# A nanobody against NIF3: the surface around target H96 and P98

Our starting design is a 120-residue nanobody directed at NGG1p interacting factor NIF3, from Gammaproteobacteria. Every structure and outcome here is computed, and nothing has been measured.

Target: MRLAPVYRVTVFVPPAHVDALLASIAAVDDLAMGGYSEAMWISPGVTEQFRPGIDAHPTLGTRGELSRADSVRIEFALPRDPARLERLLRDGIHAHHPWEVPAVFVDESMFPLPDAAP

Starting nanobody: EVQLVESGGGLVQPGGSLRLSCTTSTSTFIFDIMGWYRQAPGKQRELVASISENGIAVYADSMKGRFTISRDNARNTVFLEMNNLTTEDTAVYYCNAINKASPFNSDHYWGQGTQVTVSS

Predicted starting complex, target first:
């Protein structure tokens, strides 16, 4: 057993835009690892909370009031290649995410893989 | 006020082709994301294709290879070329545009829709 170094990426997106975002990520990088590709974990049932500022133009919620809305969490991993990560963040996520500043988190992590055959 | 106007829908035989277009009559800016969604009777609205300002196009799996999305940023126009149509493609097709108005919000615009009917 070996630990492969990966980036673990988490993004939150409104439910109406999940399909476009998944398609955008896959169009940029096949996320190939361990004989599989396009592996992503999609968790519905997330509630996000926010308070639009006085200068906001909200499509959800009311200025100055705490709002809650449905969201979906999407997770995936890729080998620690900064150039692949930058392309995914720019072209895979930001390009097709409805927000200028998407809720995205990147963690450096390890993914267990079987030892290579002799 | 921003309005999106679809055109190009209609009745077509199976195996046929249609080209949809969507233009804005009032916008003074380039939309960040433009796309096409569809809704068949009794079903939820679903993605057909979407294209970013810098031209990154994405498609729902069932449309890959049959449909092509493109945009003309100078005219704020998005197109959908639909080939090899089947009766499963019968739906109202809606143009969608998104402008990212603030860091954590966006303005969404929808057309009134154009009917596509695939029938022998």
């Amino acid at each position: 057993m070996r630990l492969a170094p990966v980036y673990r990426v988490t993004v939150f997106v409104p439910p109406a835009h999940v399909d476009a975002l998944l398609a955008s990520i896959a169009a940029v990088d096949d996320l190939a690892m361990g004989g599989y590709s396009e592996a992503m974990w999609i968790s519905p049932g997330v509630t996000e909370q926010f308070r639009p500022g006085i200068d906001a133009h909200p499509t959800l919620g009311t200025r100055g009031e705490l709002s809650r809305a449905d969201s979906v969490r999407i997770e995936f991993a890729l080998p620690r290649d900064p150039a692949r990560l930058e392309r995914l963040l720019r072209d895979g996520i930001h390009a097709h995410h409805p927000w200028e500043v998407p809720a995205v988190f990147v963690d450096e992590s390890m993914f267990p893989l079987p030892d290579a055959a002799p | 006020e921003v309005q999106l106007v679809e055109s190009g829908g209609g009745l077509v035989q199976p195996g046929g082709s249609l080209r949809l277009s969507c233009t804005t009559s009032t916008s003074t800016f380039i939309f960040d994301i433009m796309g096409w969604y569809r809704q068949a009777p009794g079903k939820q609205r679903e993605l057909v294709a979407s294209i970013s300002e810098n031209g990154i196009a994405v498609y729902a799996d069932s449309m890959k290879g049959r449909f092509t999305i493109s945009r003309d940023n100078a005219r704020n126009t998005v197109f959908l070329e639909m080939n090899n149509l089947t009766t499963e493609d019968t739906a109202v097709y809606y143009c969608n545009a998104i402008n990212k108005a603030s860091p954590f919000n966006s303005d969404h615009y929808w057309g009134q829709g154009t009917q596509v009917t695939v029938s022998s």

Numbering runs sequentially along each chain, with no antibody scheme. Binder I33 in CDR1 and I56 and V58 in CDR2 surround target H96, while framework L47 rests against target D19 and A20. In CDR3, K100 lies along target P98, W99 and E100 and hydrogen-bonds to the backbone of target H94 and H97. Each trial mutates the current lead, initially this design.

## The CDR3 tip and its CDR2 neighbors

Trial 1 is V58T/P103L/F104L. Binder V58 rests on target A23, S24 and H96, P103 on target V101, and F104 on target W99. The variant ranks worse. It has no reliable pose, so we cannot assign blame.

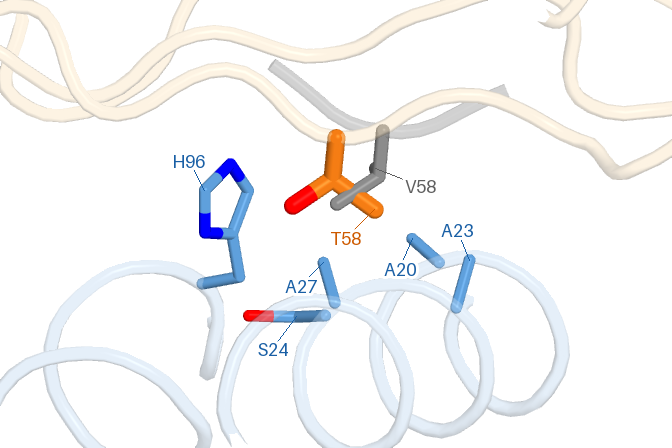
V58T near target A23, S24 and H96, with the old side chain gray, the new one orange and target residues blue. Each close-up shows one of several predicted models, with close polar atoms joined by dashes; only those that persist from model to model count as bonds in the text.

Trial 2, S106P, replaces a serine lying against target P98. The ranking holds about level, and the lead stays. Proline reaches target P98 and W99, but binder N105 loses its hydrogen bond to target T59, perhaps an even trade.

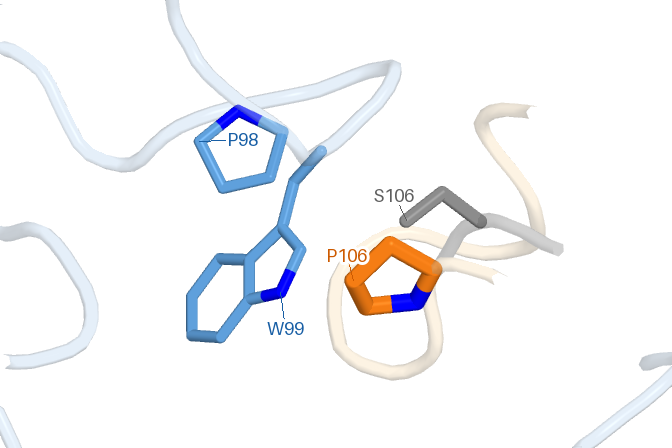
S106P with target P98 and W99.

Trial 3 brings I51N/N54I/Y59P/N105Y. The first three residues only graze target H96, D91 and A23, respectively, while N105 hydrogen-bonds to target T59. This set underperforms in silico, with no dependable pose. Proline might disturb the CDR2 strand, though it is not tested alone.

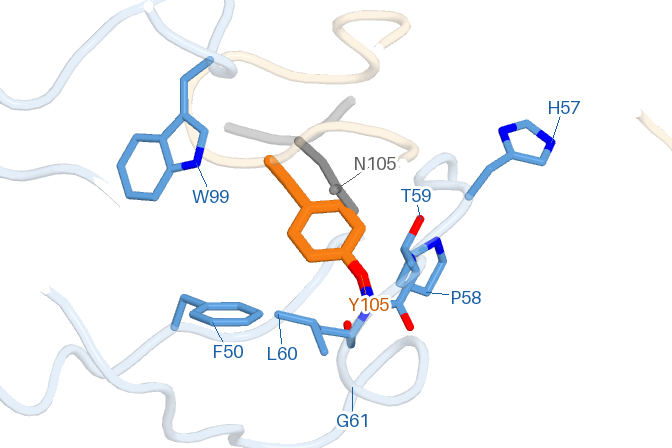
N105Y near target H57, P58 and T59.

In trial 4, F104Y adds a hydroxyl to the ring touching target W99. It is predicted to improve binding and becomes the current lead. Tyrosine contacts both target F50 and W99, and that broader aromatic contact plausibly explains the gain.

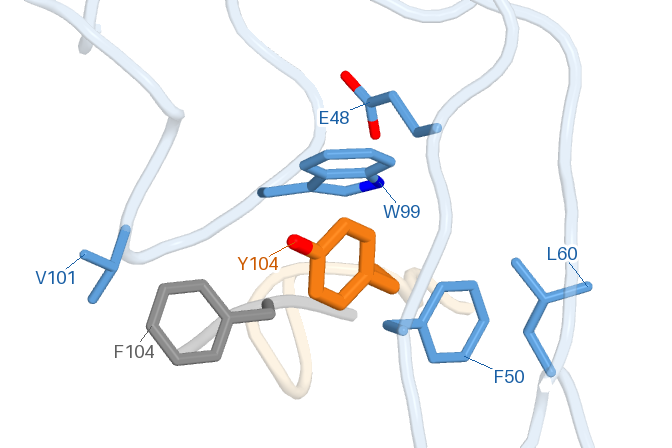
F104Y with target F50 and W99.

Trial 5 combines N54G/A101K/S102G/H108D. Binder N54 brushes target D91 and A95, A101 target E100, and S102 target W99, while H108 rests against target H17. The combination ranks higher, and all four mutations carry forward. G102 makes a backbone-to-backbone hydrogen bond with target E100, D108 hydrogen-bonds to target H17, and Y104 reaches target E48. K101 touches lightly, and G54 has no steady contact. The new bonds may outweigh the one lost between binder S50 and target H96.

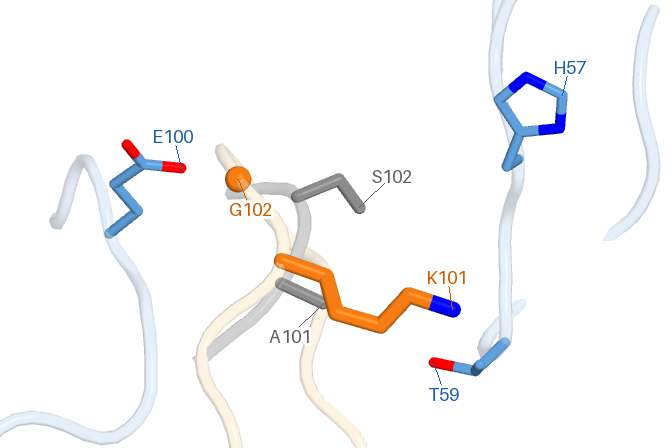
S102G and A101K near target H57, T59 and E100.

Trial 6 is S50N/Y59D/P103I/N105V. Binder S50 and Y59 sit at the fringe, P103 touches target V101, and N105 now hydrogen-bonds to target H57 and T59. These changes are expected to hurt. Valine contacts target P58 and T59 without those bonds, and binder I56 loses its packing against target H96. Either loss could contribute.

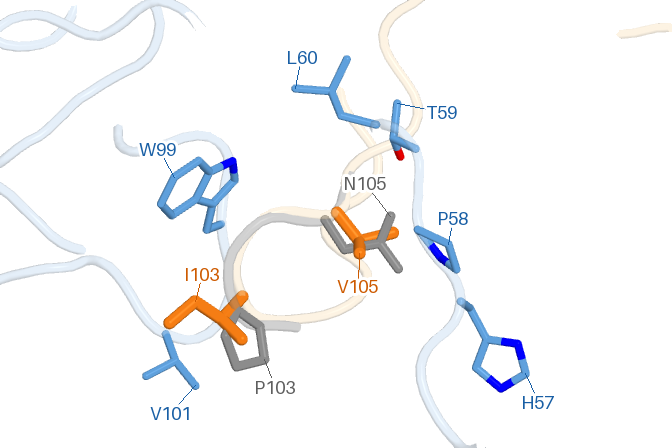
N105V and P103I near target P58, T59 and V101.

## Around target H96 and P98

Trial 7 tests I33F/S52R/N96I/S106T. Binder I33 and S52 meet target H96 and A95, N96 skims target H17, and the S106 backbone bonds to target T59. The result ranks far worse, and no pose can be trusted. Phenylalanine and arginine may crowd this closely fitted patch.

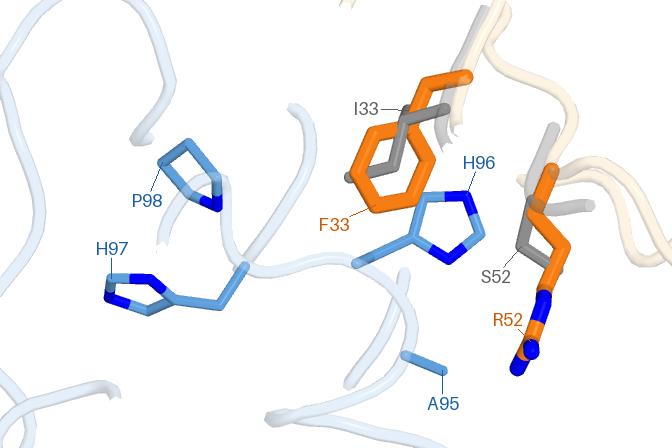
I33F and S52R near target A95 and H96.

Trial 8 shortens side chains with I56G/I98V/Y104G/N105S. Binder I56 contacts target D91 and H96, I98 target H17 and P98, and Y104 target E48, F50 and W99, while N105 bonds to target H57 and T59. This outperforms the current lead in silico and replaces it. G56 keeps the backbone hydrogen bond to target H96, and V98 stays on target P98, but G104 and S105 make only glancing contact. The contacts do not explain the gain, though the tyrosine is evidently dispensable in this combination.

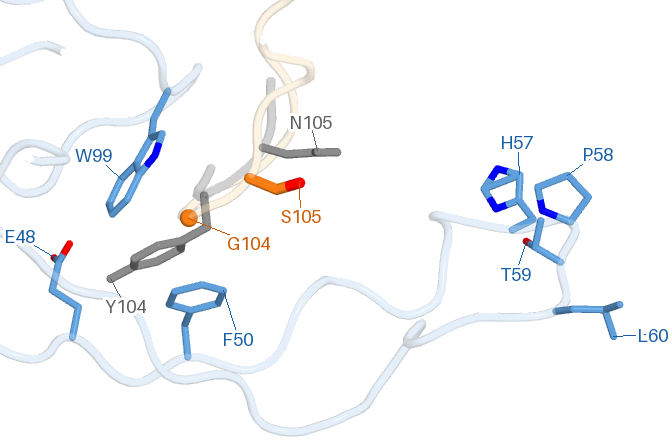
N105S and Y104G near target F50, T59 and W99.

Trial 9 is I33V/I51F/K100I/G104L. Binder I33 touches target H96 and H97, I51 and G104 are peripheral, and K100 bonds to the backbone of target H94 and H97. The mutations are predicted to impair binding severely, and no convincing pose emerges. K100I is a natural suspect, since isoleucine has no amine to offer backbone carbonyls, but it is not isolated.

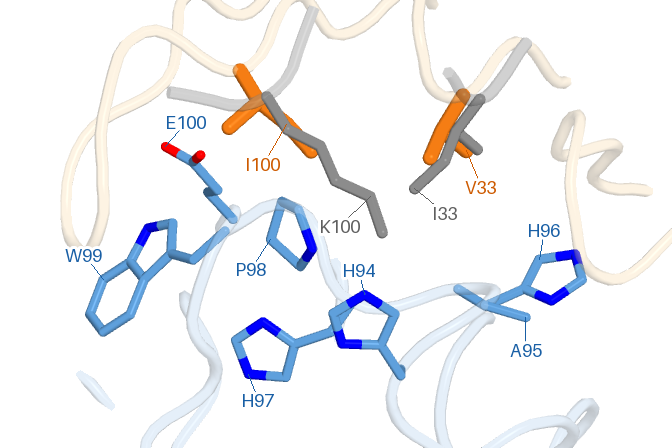
K100I and I33V near target H94, H96 and H97.

In trial 10 we have G56S/V98S/G104N/S106D. Binder G56 bonds to target H96, G104 grazes target F50 and W99, and V98 and S106 both lie against target P98. The design ranks much lower. S56 keeps the backbone bond, N104 touches only lightly, and both S98 and D106 leave target P98. Losing that cover over the proline ring probably matters, despite new contacts from binder K101 and P103.

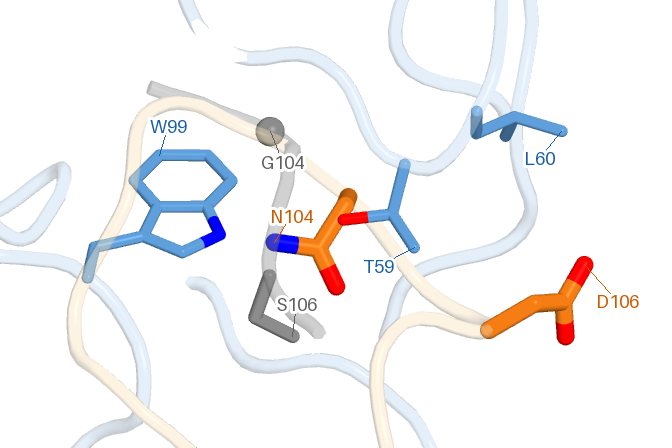
G104N and S106D near target T59, L60 and W99, with the old binder laid onto the new pose.

Trial 11 makes S52T/G56R/S106A. Binder S52 brushes target A95 and H96, G56 has its backbone bond to target H96, and S106 touches target P98. The trio is expected to help and becomes the current lead. T52 now sits snugly against target A95 and H96. R56 keeps the backbone bond and adds one to the backbone of target D91. A106 stays on target P98 while its backbone bonds to target T59. Each could contribute by tightening the fit.

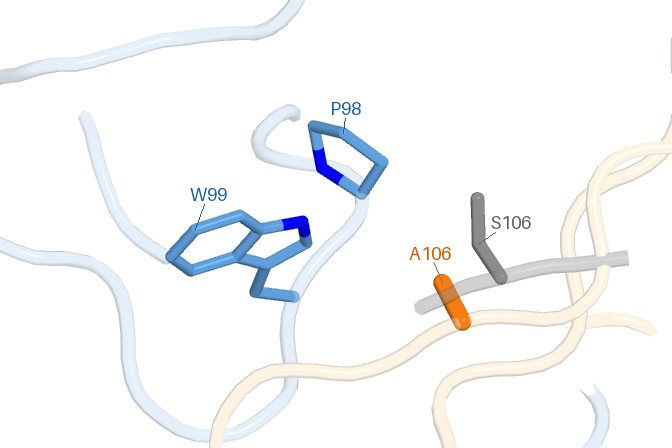
S106A with target P98 and W99.

Trial 12, V98W, enlarges the binder residue resting on target P98. It ranks far lower. Tryptophan reaches target H17, H96, H97 and P98, but the pose shifts, and binder T52 and R56 lose contacts with target H96. The bulky ring seems to gain its contacts at the expense of CDR2.

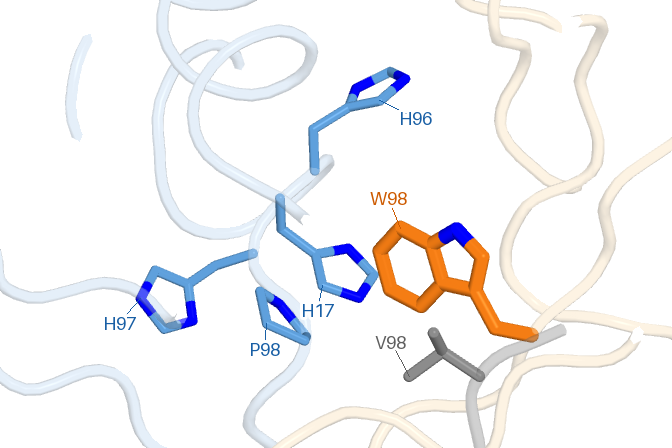
V98W among target H17, H96, H97 and P98.

## The rim, from target H17 to T59

Trial 13 is I33M/N96Q/G104E/D107N. Binder I33 contacts target H96, while N96, G104 and D107 only skim the surface. The set is predicted to impair binding. M33 and Q96 keep similar contacts, E104 settles against target F50 and the loop around P58, and N107 bonds to the backbone of target P98. However, binder K100 loses its bond to target H97, and K101 leaves target H57. The rearranged loop may give up more than it gains.

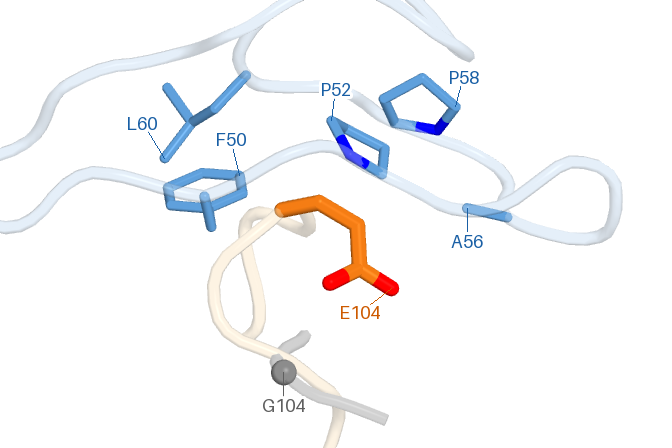
G104E near target F50, A56 and P58, with the old binder laid onto the new pose.

Trial 14, V58I, extends the valine lying against target A23, S24 and H96. No real change in rank follows, so valine stays. Isoleucine keeps those contacts and adds target A20, suggesting spare room that offers little reward.

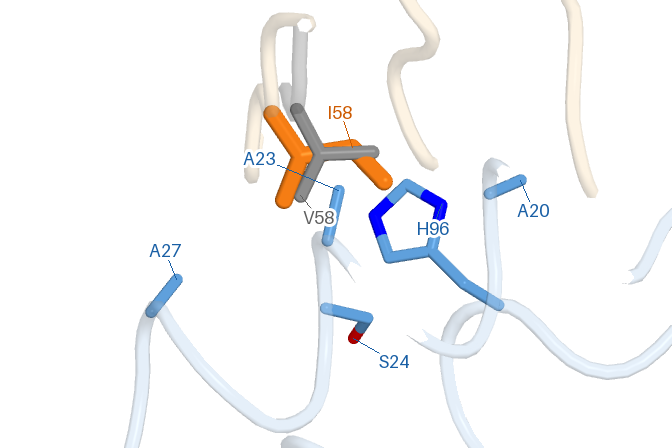
V58I with target A20, A23, S24 and H96.

Trial 15, S105G, removes a side chain loosely touching the target's H57 and W99 loops. It ranks about the same and is not kept. Glycine merely grazes target W99, so the serine apparently contributes little.

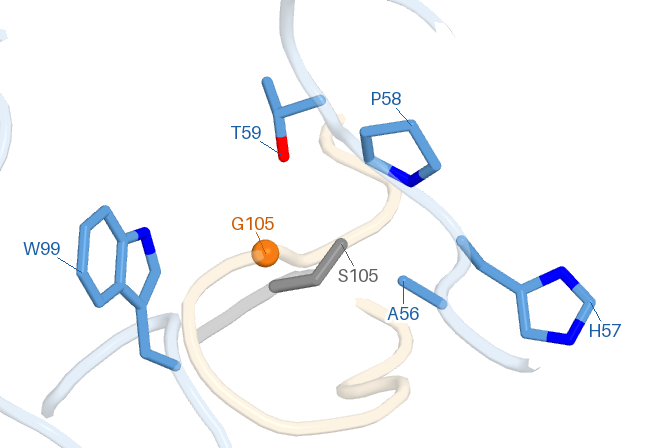
S105G near target H57, P58 and W99.

Trial 16, V98Y, again changes the valine on target P98. This mutation is expected to hurt. Tyrosine adds target H17, and binder K100 and K101 gain backbone bonds, but K101 leaves target H57 and A106 loses its bond to target T59. Like tryptophan, this ring appears to disturb contacts elsewhere.

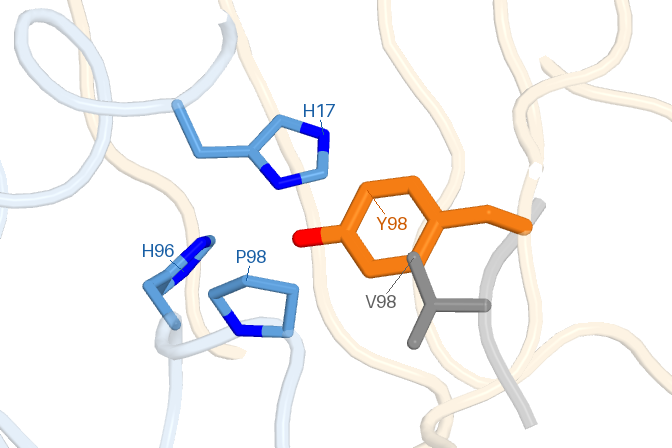
V98Y with target H17, H96 and P98.

Trial 17 combines I33N/K101S/S105R/D108F. Binder I33 rests on target H96 and K101 on target H57, S105 touches loosely, and D108 hydrogen-bonds to target H17. The variant underperforms badly in silico. N33 bonds to the backbone of target A95 instead, S101 and R105 make little contact, and F108 lies against target P14, H17 and P98. Lost packing on target H96 and the missing bond to target H17 are plausible causes.

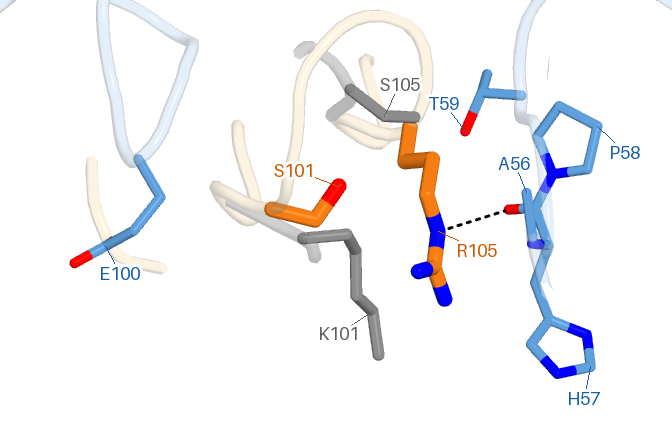
S105R and K101S near target H57, T59 and E100.

Trial 18 is R56I/V58I/D108E. Binder R56 bonds to target D91 and H96, V58 rests on target A23, S24 and H96, and D108 bonds to target H17. It ranks worse. E108 preserves its bond and I58 again adds target A20, but I56 lacks the bond to target D91. Since V58I alone is neutral, suspicion falls on losing the arginine or lengthening the acid.

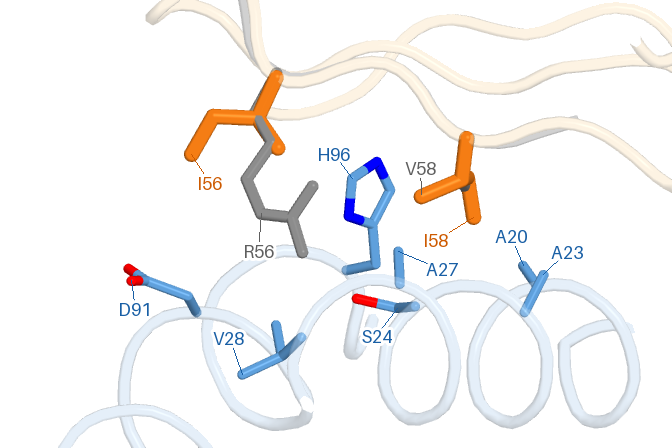
V58I and R56I near target A23, D91 and H96.

## The whole interface

The best design comes from trial 11. It ranks far above the start, with a confidently predicted interface, and carries S52T/N54G/I56R/I98V/A101K/S102G/F104G/N105S/S106A/H108D.

Final nanobody: EVQLVESGGGLVQPGGSLRLSCTTSTSTFIFDIMGWYRQAPGKQRELVASITEGGRAVYADSMKGRFTISRDNARNTVFLEMNNLTTEDTAVYYCNAVNKKGPGSADDYWGQGTQVTVSS

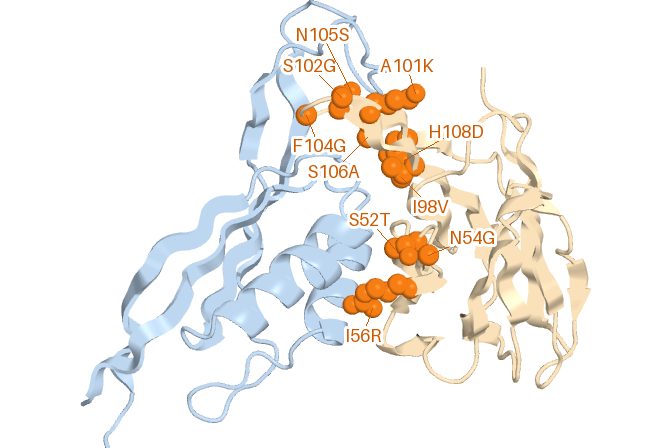
The final complex, with the target pale blue, the binder pale orange and side chains differing from the start as orange spheres.

So what does this target want? The predictions favor close, modestly sized side chains around target H96: isoleucine at binder 33, threonine at 52, and valine or isoleucine at 58, with L47 against the neighboring helix. For target P98, they favor small nonpolar partners, valine at binder 98 and alanine at 106.

The favored polar contacts run from binder K100 to the backbone of target H94 and H97, from R56 to target D91 and H96, and from D108 to target H17. Binder K101 rests against target H57, while 104 and 105 can stay small. Most of these preferences come from grouped mutations and remain tentative.

The clearest thing to avoid is an aromatic ring at binder 98. More tentatively, the predictions disfavor crowding at binder 33 and 52, polar replacements that uncover target H96 or P98, and extra contacts that cost K100 its backbone bonds.